# Designing an antibody Fv against a DUF771 domain-containing protein from Paenibacillaceae

Target (residues unprefixed): MEERTEFKIIIDPKYIRQLIEDETRRLLQDKGPGMWWDLKRLEAETCRKRDWLLENVLLNPAFKEQMQFITNNCEGGRWMFRGLEMQRFLDEHFHDLNRPR

Starting Fv (heavy chain H: and light chain L:, each numbered sequentially): VH: QVQLQQSGPELVKPGASVKISCKASGYTFTNDEANWVKQRPGQGLEWIGRINMQNGNTNYSEKFKGKATLTADKSSSTAYMHLSSLTSVDSAVYFCARYVLPTPDSDSETYWGQGTSVTVSS VL: DILLTQSPAILSVSPGERVSLSCRASQSIQEFLHWYQQRTNGSPRPLIKYASYLVSGIPSRFSGSGSGTDFTLNINSVESEDIADYFCQQTGSGVFTFGAGTKLELK

In silico complex, binder last:
């Protein structure tokens, strides 16, 4: 930008970095685990397909009590999950979820 | 294209046995079960049993224990059902259904064979 | 074995009507309930798996709902090609069972 002025515009790299970090944080807050998750979100977070999740997690008798707490609605495939609780569950059970049937 | 081909019609006498086959082609199944289902003329579907095609584990309906024996040939992707001591109540169409178990990367699928007619006549 | 009771046994409808078919289990099977269509002289065709999930290639006029013991198959606007027998199947135990079926016919 060529301007006739007595001022020089100096762009501070730290300021640009801070703007990028703030925008990144804002975008990530829209997808944070504190919200309710739908089943598509669970597929995305686990990188696993629906029917596998149904059989190995959501309808697995070993996890019945945890799933009753985590989900509010399982009627007719309208799954909703408490995002924080589901993330904690997945962190605790990752190795069990990789076991062969 | 996945295809399930069952063996052809059987006409047998009372007391005989038959062995029905169900061969899958057009896809390599890595984790699937063969289910067998009986249907008499004008009647509903009766589940006979299932066999895991990879390890040979079976589950049977109580009604068909002693009547049906399920086996599998993993190398040819062929499931077999042996029916023994046939009587008139065994006359039916018998279906094979292959259930592909879900994996982390794919949803489940179910494929049905064309049915095999078994007629037991005196 | 888990008993599945389907009702009605026969349902007569006109094209374009909305219909609901019932399947009730003798004990809870969670969502391990599947629906099949069988046309005259045909093999069963998967419609719905896990109570509510439409099988790939099945028209969106089909839907399913329910959990536990009470399940429903809905056809939003019946077409002539939908004339068939409809069966529910449970896989909630190691021993599977079918319902007796509902015959859907045209008036």
């Amino acid at each position: 930008m060529e301007e006739r002025t007595e001022f020089k515009i100096i762009i501070d790299p730290k300021y640009i970095r801070q703007l990028i970090e703030d925008e990144t944080r804002r975008l990530l807050q829209d997808k944070g685990p504190g919200m309710w998750w739908d089943l598509k979100r669970l597929e995305a977070e686990t990188c696993r397909k629906r029917d596998w999740l149904l059989e190995n997690v959501l309808l697995n008798p070993a996890f019945k009590e945890q799933m009753q707490f985590i989900t509010n609605n399982c009627e007719g495939g309208r799954w909703m999950f408490r995002g924080l609780e589901m993330q904690r569950f997945l962190d605790e059970h990752f190795h069990d979820l990789n076991r062969p049937r | 294209q996945v295809q399930l081909q069952q063996s052809g019609p059987e006409l047998v006498k009372p007391g005989a046995s038959v062995k029905i086959s169900c061969k899958a082609s057009g896809y390599t199944f890595t984790n699937d079960e063969a289910n067998w289902v009986k249907q008499r003329p004008g009647q509903g579907l009766e589940w006979i049993g299932r066999i895991n095609m990879q390890n040979g584990n079976t589950n049977y309906s109580e009604k068909f224990k002693g009547k049906a024996t399920l086996t599998a040939d993993k190398s040819s992707s062929t499931a077999y059902m042996h029916l023994s001591s046939l009587t008139s109540v065994d006359s039916a169409v018998y279906f094979c259904a292959r259930y592909v178990l879900p994996t982390p990367d794919s949803d489940s699928e179910t494929y049905w064979g064309q049915g095999t007619s078994v007629t037991v006549s005196s | 074995d888990i008993l599945l009771t389907q009702s009605p046994a026969i349902l007569s409808v006109s094209p374009g009507e909305r219909v609901s078919l019932s399947c009730r289990a003798s004990q809870s099977i969670q969502e391990f309930l599947h629906w099949y269509q069988q046309r005259t002289n045909g093999s069963p065709r998967p419609l719905i798996k896990y109570a509510s999930y439409l099988v790939s290639g099945i028209p969106s006029r089909f839907s399913g709902s329910g959990s536990g013991t009470d399940f429903t198959l809905n056809i939003n606007s019946v077409e002539s090609e939908d004339i068939a027998d409809y069966f529910c199947q449970q896989t909630g135990s190691g021993v599977f069972t079918f319902g007796a079926g509902t015959k859907l016919e045209l008036k």

All structures and binding effects here come from computational prediction, not laboratory experiments.

## Design 1

H:Tyr99 hydrogen-bonds to target Glu55, while H:Pro104 rests against Arg48 and Trp52 and makes a backbone hydrogen bond with Lys49. Changing H:Tyr99 to Ser and H:Pro104 to Asp gives a better predicted binder: agree or disagree?

Disagree; it is predicted to bind worse, and the starting design remains the parent sequence. H:Ser99 makes no lasting contact, and H:Asp104 keeps only Arg48. Shortening one side chain and losing the other's rigid ring could both hurt, but their effects cannot be separated.

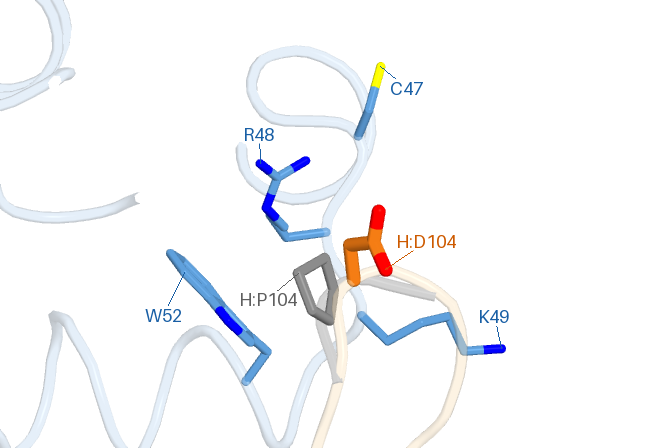
H:Pro104 to Asp with Cys47, Arg48, Lys49 and Trp52; close-ups show the old side chain gray, the new orange and target residues blue. Each close-up shows one of several predicted models, with close polar atoms joined by dashes; the text goes by what most predictions agree on, which may be fewer bonds.

## Design 2

H:Thr103 only grazes Lys49 and Trp52. Does H:Thr103 to Ser impair binding?

No, predicted binding is left intact, and the parent sequence stays. Serine brushes the same residues, suggesting that threonine's extra methyl group contributes little.

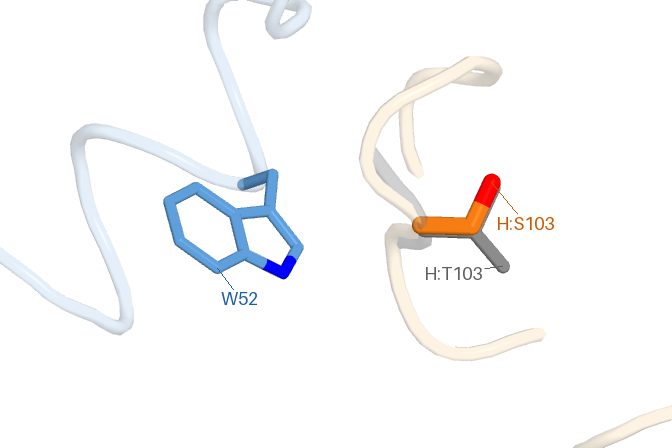
H:Thr103 to Ser with Trp52.

## Design 3

H:Ser106 makes glancing contact with target Lys49. Suppose H:Ser106 to Asp were present: would the Fv become a poorer binder?

No, it is predicted to be about as good as before, and the substitution is not adopted. Aspartate could pair with lysine, but here it stays at the fringe and forms no salt bridge.

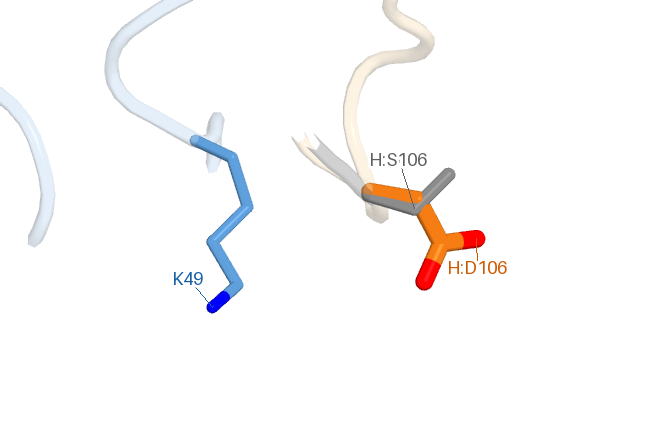
H:Ser106 to Asp with Lys49.

## Design 4

H:Pro102 lies against Asp51, Trp52 and Glu55. L:Ser52 touches Gly76 and hydrogen-bonds to the backbone of Gly76 and Gly77. Should the combination of H:Pro102 to Ser and L:Ser52 to Asn be avoided?

Yes, predicted binding drops sharply, so the parent sequence stands. The model finds no reliable binding arrangement. Losing proline may loosen CDR-H3 and its packing, or asparagine may fit the glycine loop badly; neither is tested alone.

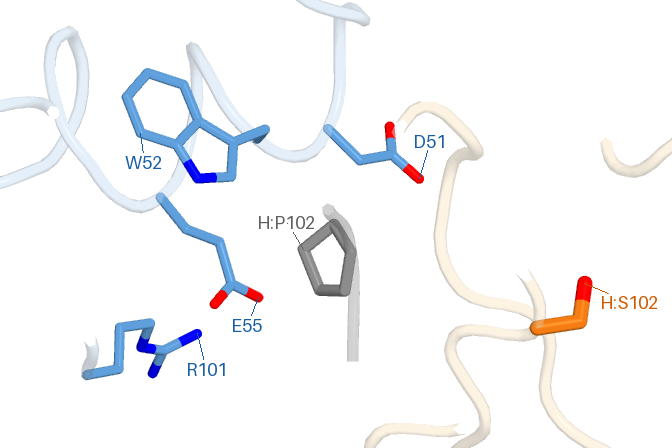
H:Pro102 to Ser, overlaid on the parent's pose, with Asp51, Trp52, Glu55 and Arg101.

## Design 5

The framework residue L:Lys49 forms a salt bridge with Asp51, close to the like-charged Arg50. What is the call on L:Lys49 to Arg: keep, cut or indifferent?

Cut; predicted binding is much worse, and the Fv cannot be placed with confidence. Charge is preserved, so the trouble may be arginine's broader tip, which could crowd the site or approach Arg50 too closely.

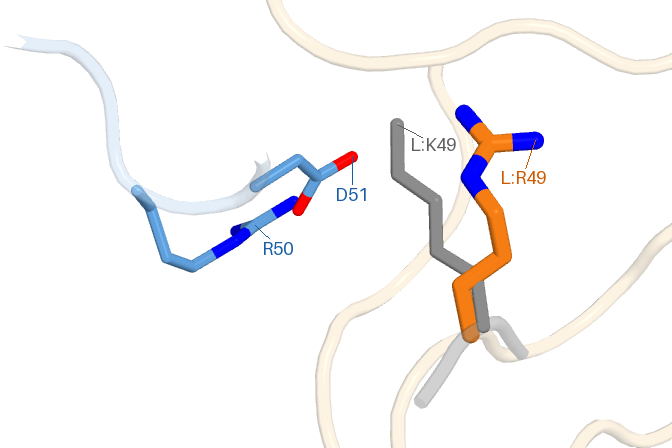
L:Lys49 to Arg with Arg50 and Asp51.

## Design 6

L:Ser52, in CDR-L2, hydrogen-bonds to the backbone of Gly76 and Gly77. Is the L:Ser52 to Tyr variant a poorer binder than the parent sequence?

No, it is a better predicted binder and becomes the parent sequence. Tyrosine gives up those bonds and lies against both glycines. Glycine leaves its backbone exposed, probably offering a good surface for a flat ring. The gain comes despite lost packing elsewhere, between H:Ser108 and Asp51, L:Glu31 and Trp79, and L:Tyr53 and Leu39.

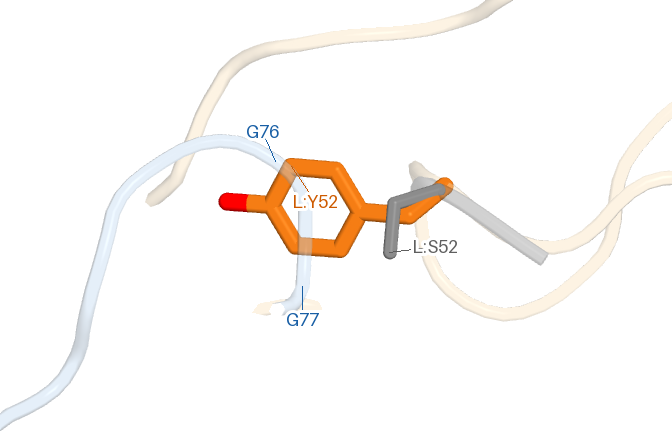
L:Ser52 to Tyr with Gly76 and Gly77.

## Design 7

L:Glu31, in CDR-L1, rests against Leu59. Changing L:Glu31 to Met improves on the parent sequence: agree or disagree?

Agree; it is predicted to bind better and is carried forward. Methionine contacts Leu59, Cys74 and Trp79. A flexible, nonpolar side chain likely suits this hydrophobic patch better than a carboxylate, which is costly to remove from water.

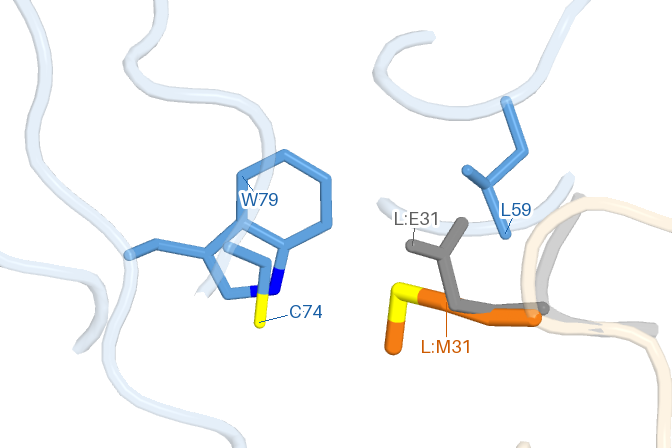
L:Glu31 to Met with Leu59, Cys74 and Trp79.

## Design 8

L:Tyr50 sits against Asp51, Leu54 and Glu55 and hydrogen-bonds to Glu55. Does L:Tyr50 to Gln impair binding?

Yes, severely in the prediction, and the substitution is dropped. No dependable complex emerges. Glutamine can donate a hydrogen bond, but probably cannot replace the ring's broad contact with this helix.

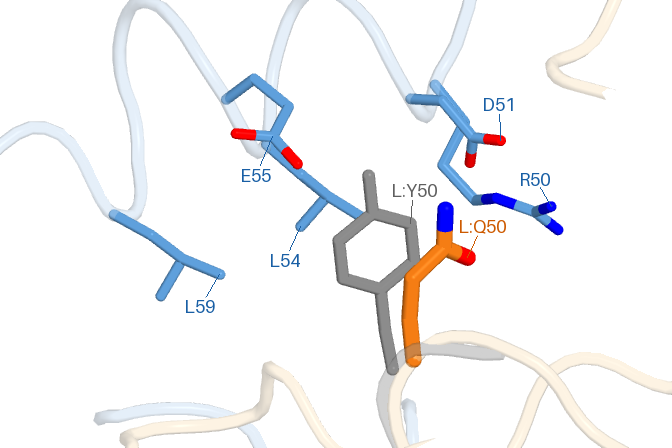
L:Tyr50 to Gln, overlaid on the parent's pose, with Arg50, Asp51, Leu54, Glu55 and Leu59.

## Design 9

H:Asp107 hydrogen-bonds to the backbone of Arg50 and Asp51, while touching the like-charged Asp51. With H:Asp107 to Asn, would the Fv become a poorer binder?

Yes, a far poorer one by prediction, so aspartate stays. The model no longer settles on a trustworthy pose. Backbone NH groups at the start of a helix favor a negative acceptor, and that attraction may outweigh the repulsion from Asp51.

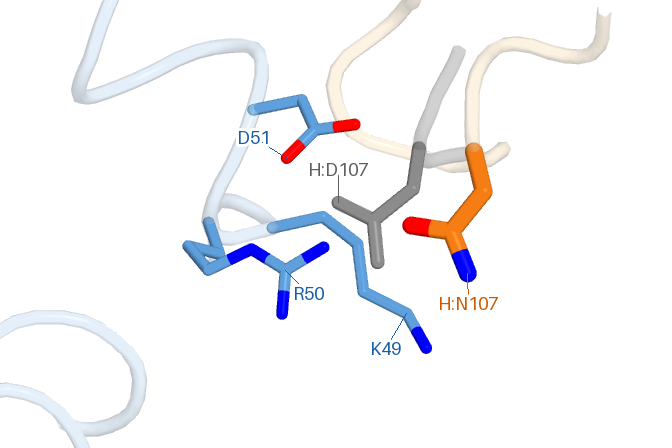
H:Asp107 to Asn, overlaid on the parent's pose, with Lys49, Arg50 and Asp51.

## Design 10

In the parent sequence, L:Tyr53 leans on Arg50 and Leu54 and hydrogen-bonds to Trp79. Should L:Tyr53 to Thr be avoided?

Yes, predicted binding drops, and tyrosine is retained. Threonine only skims Arg50, apparently too short to reach Leu54 or Trp79. Gains elsewhere, including a hydrogen bond from H:Tyr99 to Glu55, do not compensate.

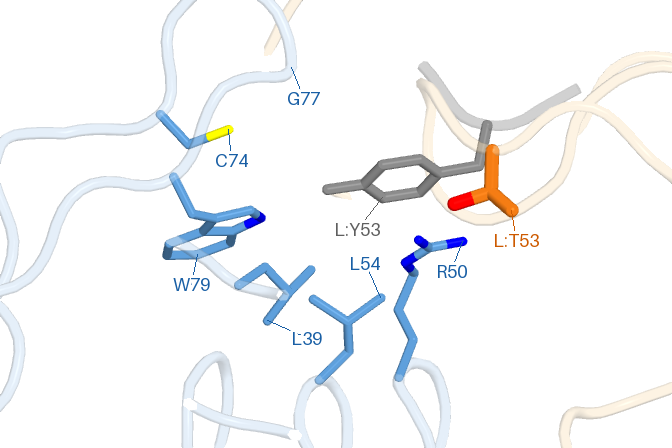
L:Tyr53 to Thr with Leu39, Arg50, Leu54, Cys74, Gly77 and Trp79.

## Design 11

L:Tyr52 covers Gly76 and Gly77. L:Tyr52 to Ser restores the starting residue, now alongside L:Met31: keep, cut or indifferent?

Cut; predicted binding worsens greatly. Serine hardly reaches Gly77, its earlier hydrogen bonds do not return, and the Fv shifts on the target. The ring seems to help hold this version of the interface in place.

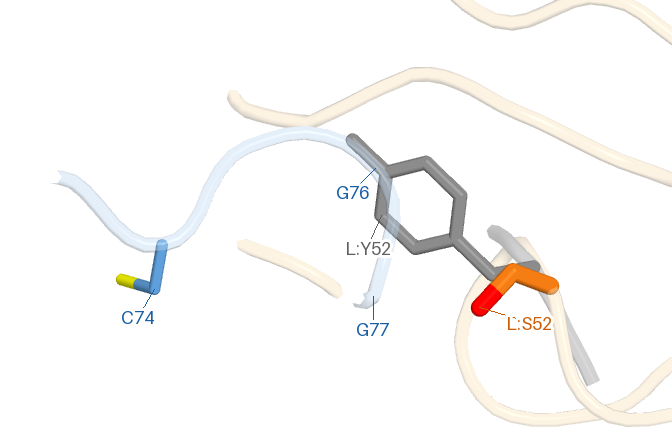
L:Tyr52 to Ser with Cys74, Gly76 and Gly77.

## Design 12

H:Asp107 binds the backbone of Arg50 and Asp51. Is the H:Asp107 to Thr variant a poorer binder than the parent sequence?

Yes, it is predicted to be much poorer and is discarded. Its placement on the target is uncertain. Threonine, like asparagine, is polar but neutral, supporting the inference that this site needs the carboxylate.

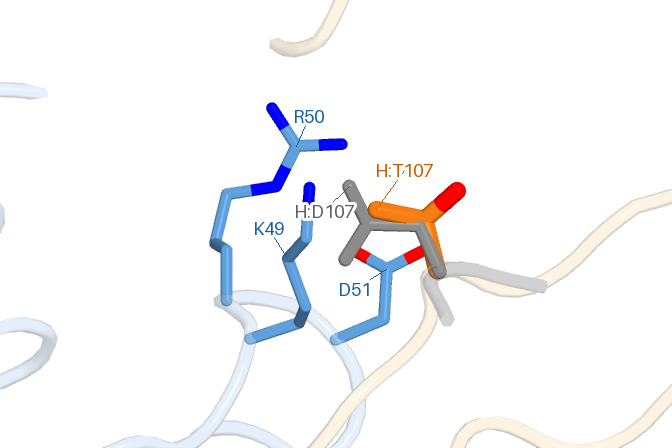
H:Asp107 to Thr, overlaid on the parent's pose, with Lys49, Arg50 and Asp51.

## Design 13

H:Asp105 lightly touches target Lys49, and L:Gln30 lightly touches Leu59. Changing H:Asp105 to Ser and L:Gln30 to Glu makes a better binder: agree or disagree?

Disagree; it is predicted to bind far worse, and the parent sequence is unchanged. No reliable complex is found. Such marginal contacts do not explain so large a loss, and neither substitution can be blamed individually.

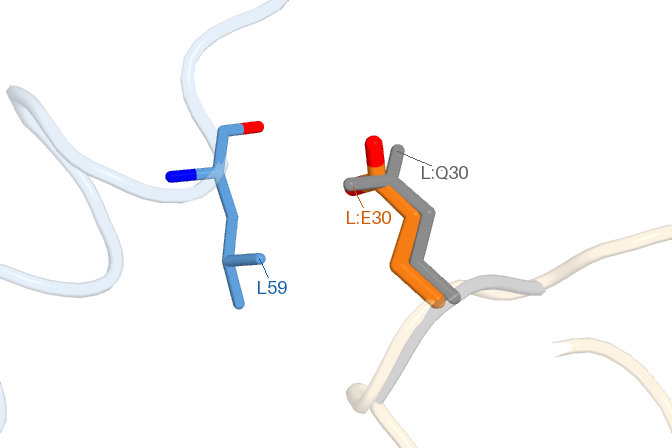
L:Gln30 to Glu, overlaid on the parent's pose, with Leu59.

## Design 14

L:Tyr50 spans Asp51, Leu54 and Glu55, with a hydrogen bond to the last. Does L:Tyr50 to Thr impair binding?

Yes, predicted binding is badly impaired, so tyrosine remains. The model cannot position the Fv convincingly. Threonine keeps a hydroxyl but, like glutamine, lacks the ring, which suggests that tyrosine's size and shape matter.

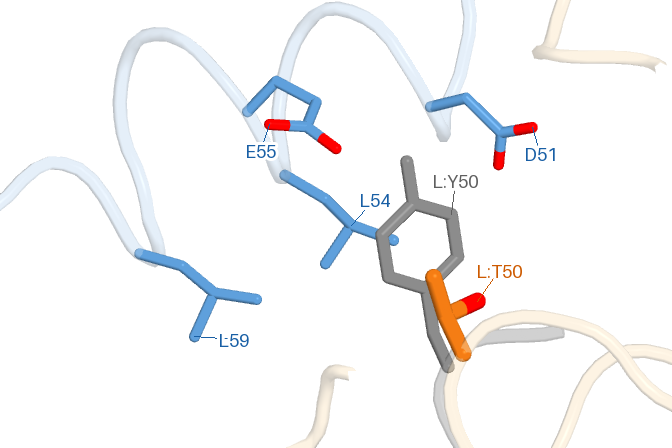
L:Tyr50 to Thr, overlaid on the parent's pose, with Asp51, Leu54, Glu55 and Leu59.

## Design 15

H:Tyr99 now only grazes Glu55, as H:Thr103 does Lys49 and Trp52. Suppose H:Tyr99 to Arg and H:Thr103 to Ser were both present: would the Fv become a poorer binder?

No, a better one by prediction, and both enter the parent sequence. H:Arg99 forms a salt bridge with Glu55, while H:Ser103 stays peripheral. H:Asp107 also gains a salt bridge with Arg50, and L:Phe32 gains contact with Glu55. Since H:Thr103 to Ser alone was neutral in Design 2, arginine is the likelier cause, although that test used an earlier parent sequence.

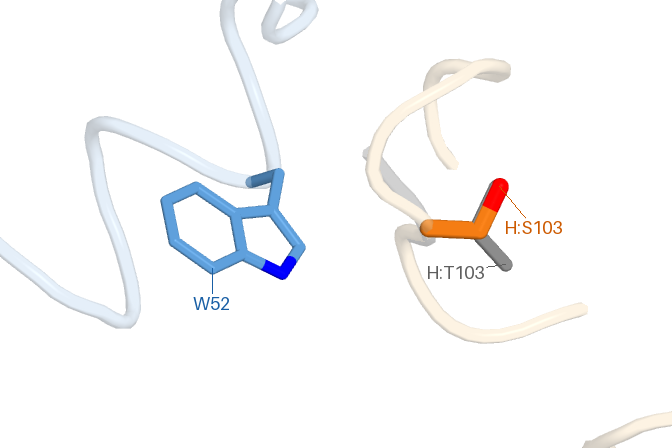
H:Thr103 to Ser with Trp52.

## Design 16

H:Thr30, in CDR-H1, has no persistent contact with the target. Should H:Thr30 to Ser be avoided?

Not necessarily; it is predicted to be neutral, though it is not adopted. Serine makes no lasting contact either, so the interface probably has little to gain or lose.

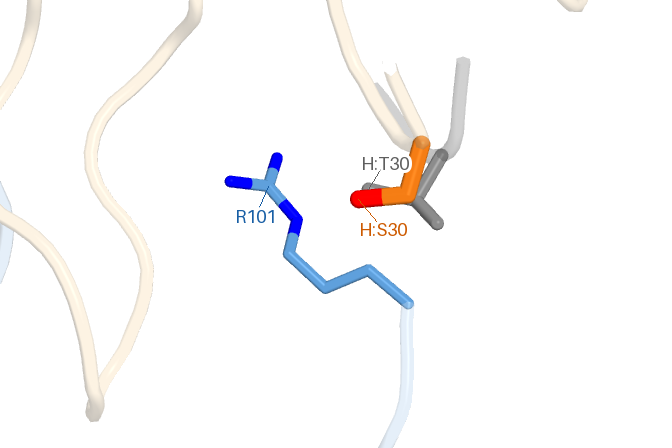
H:Thr30 to Ser with Arg101.

## Design 17

L:Lys49 pairs with Asp51 while lying near Arg50. What is the call on L:Lys49 to Leu: keep, cut or indifferent?

Cut; predicted binding worsens, though less than with arginine in Design 5. Leucine makes no stable target contact. The salt bridge appears to be worth more than relief from Arg50's charge, and the two substitutions together suggest that both charge and shape count.

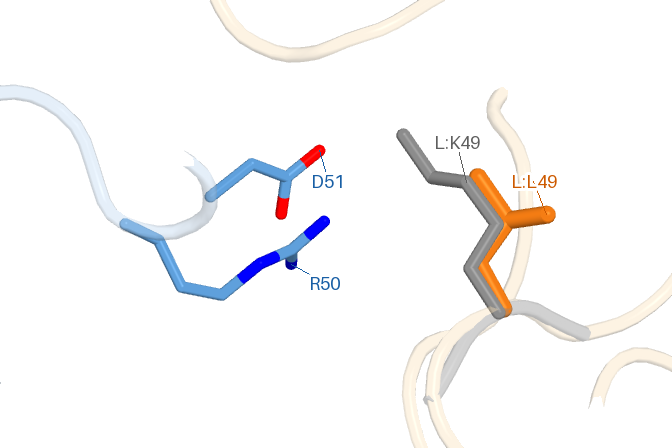
L:Lys49 to Leu with Arg50 and Asp51.

## What this target wants from a binder

The best sequence is Design 15: VH: QVQLQQSGPELVKPGASVKISCKASGYTFTNDEANWVKQRPGQGLEWIGRINMQNGNTNYSEKFKGKATLTADKSSSTAYMHLSSLTSVDSAVYFCARRVLPSPDSDSETYWGQGTSVTVSS VL: DILLTQSPAILSVSPGERVSLSCRASQSIQMFLHWYQQRTNGSPRPLIKYAYYLVSGIPSRFSGSGSGTDFTLNINSVESEDIADYFCQQTGSGVFTFGAGTKLELK

It carries H:Tyr99 to Arg, H:Thr103 to Ser, L:Glu31 to Met and L:Ser52 to Tyr. It is predicted to bind far better than the start, with a confidently modelled interface.

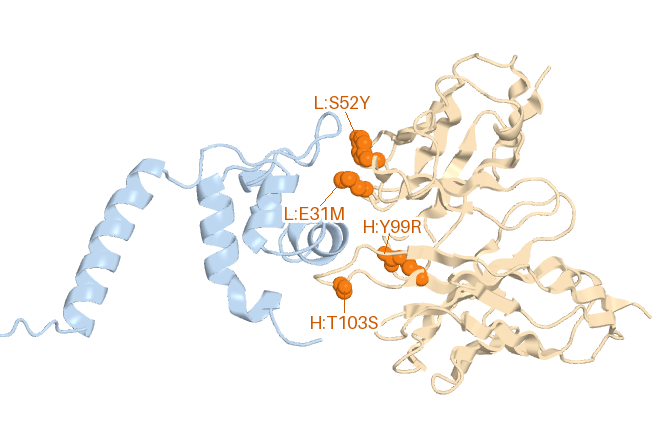
The whole final complex, with the target pale blue, the binder pale orange and side chains that differ from the start as orange spheres.

Around the target helix running from Arg50 to Glu55, the predictions favor well-placed charges: H:Arg99 for Glu55, L:Lys49 for Asp51, and H:Asp107 for Arg50 and the neighboring backbone. They also favor tyrosine at three CDR-L2 positions. L:Tyr50 lies along the helix, L:Tyr52 now meets Cys74 and Gly77, and L:Tyr53 links Arg50, Leu54 and Trp79. The patch formed by Leu59, Cys74 and Trp79 suits the nonpolar L:Met31.

H:Pro102 and H:Pro104 both rest against Trp52 and look worth keeping, though each was changed only as part of a pair. H:Ser108, which hydrogen-bonds to Asp51, and L:Phe32, which touches Glu55 and Leu59, were never varied.

The predictions argue against replacing the CDR-L2 tyrosines with smaller polar residues, neutralizing H:Asp107, or exchanging L:Lys49 for arginine or leucine. Conservative substitutions at H:Thr30 and H:Thr103, and aspartate in place of H:Ser106, make little predicted difference. Light contact does not guarantee freedom, however, as the large predicted loss from changing H:Asp105 and L:Gln30 together shows.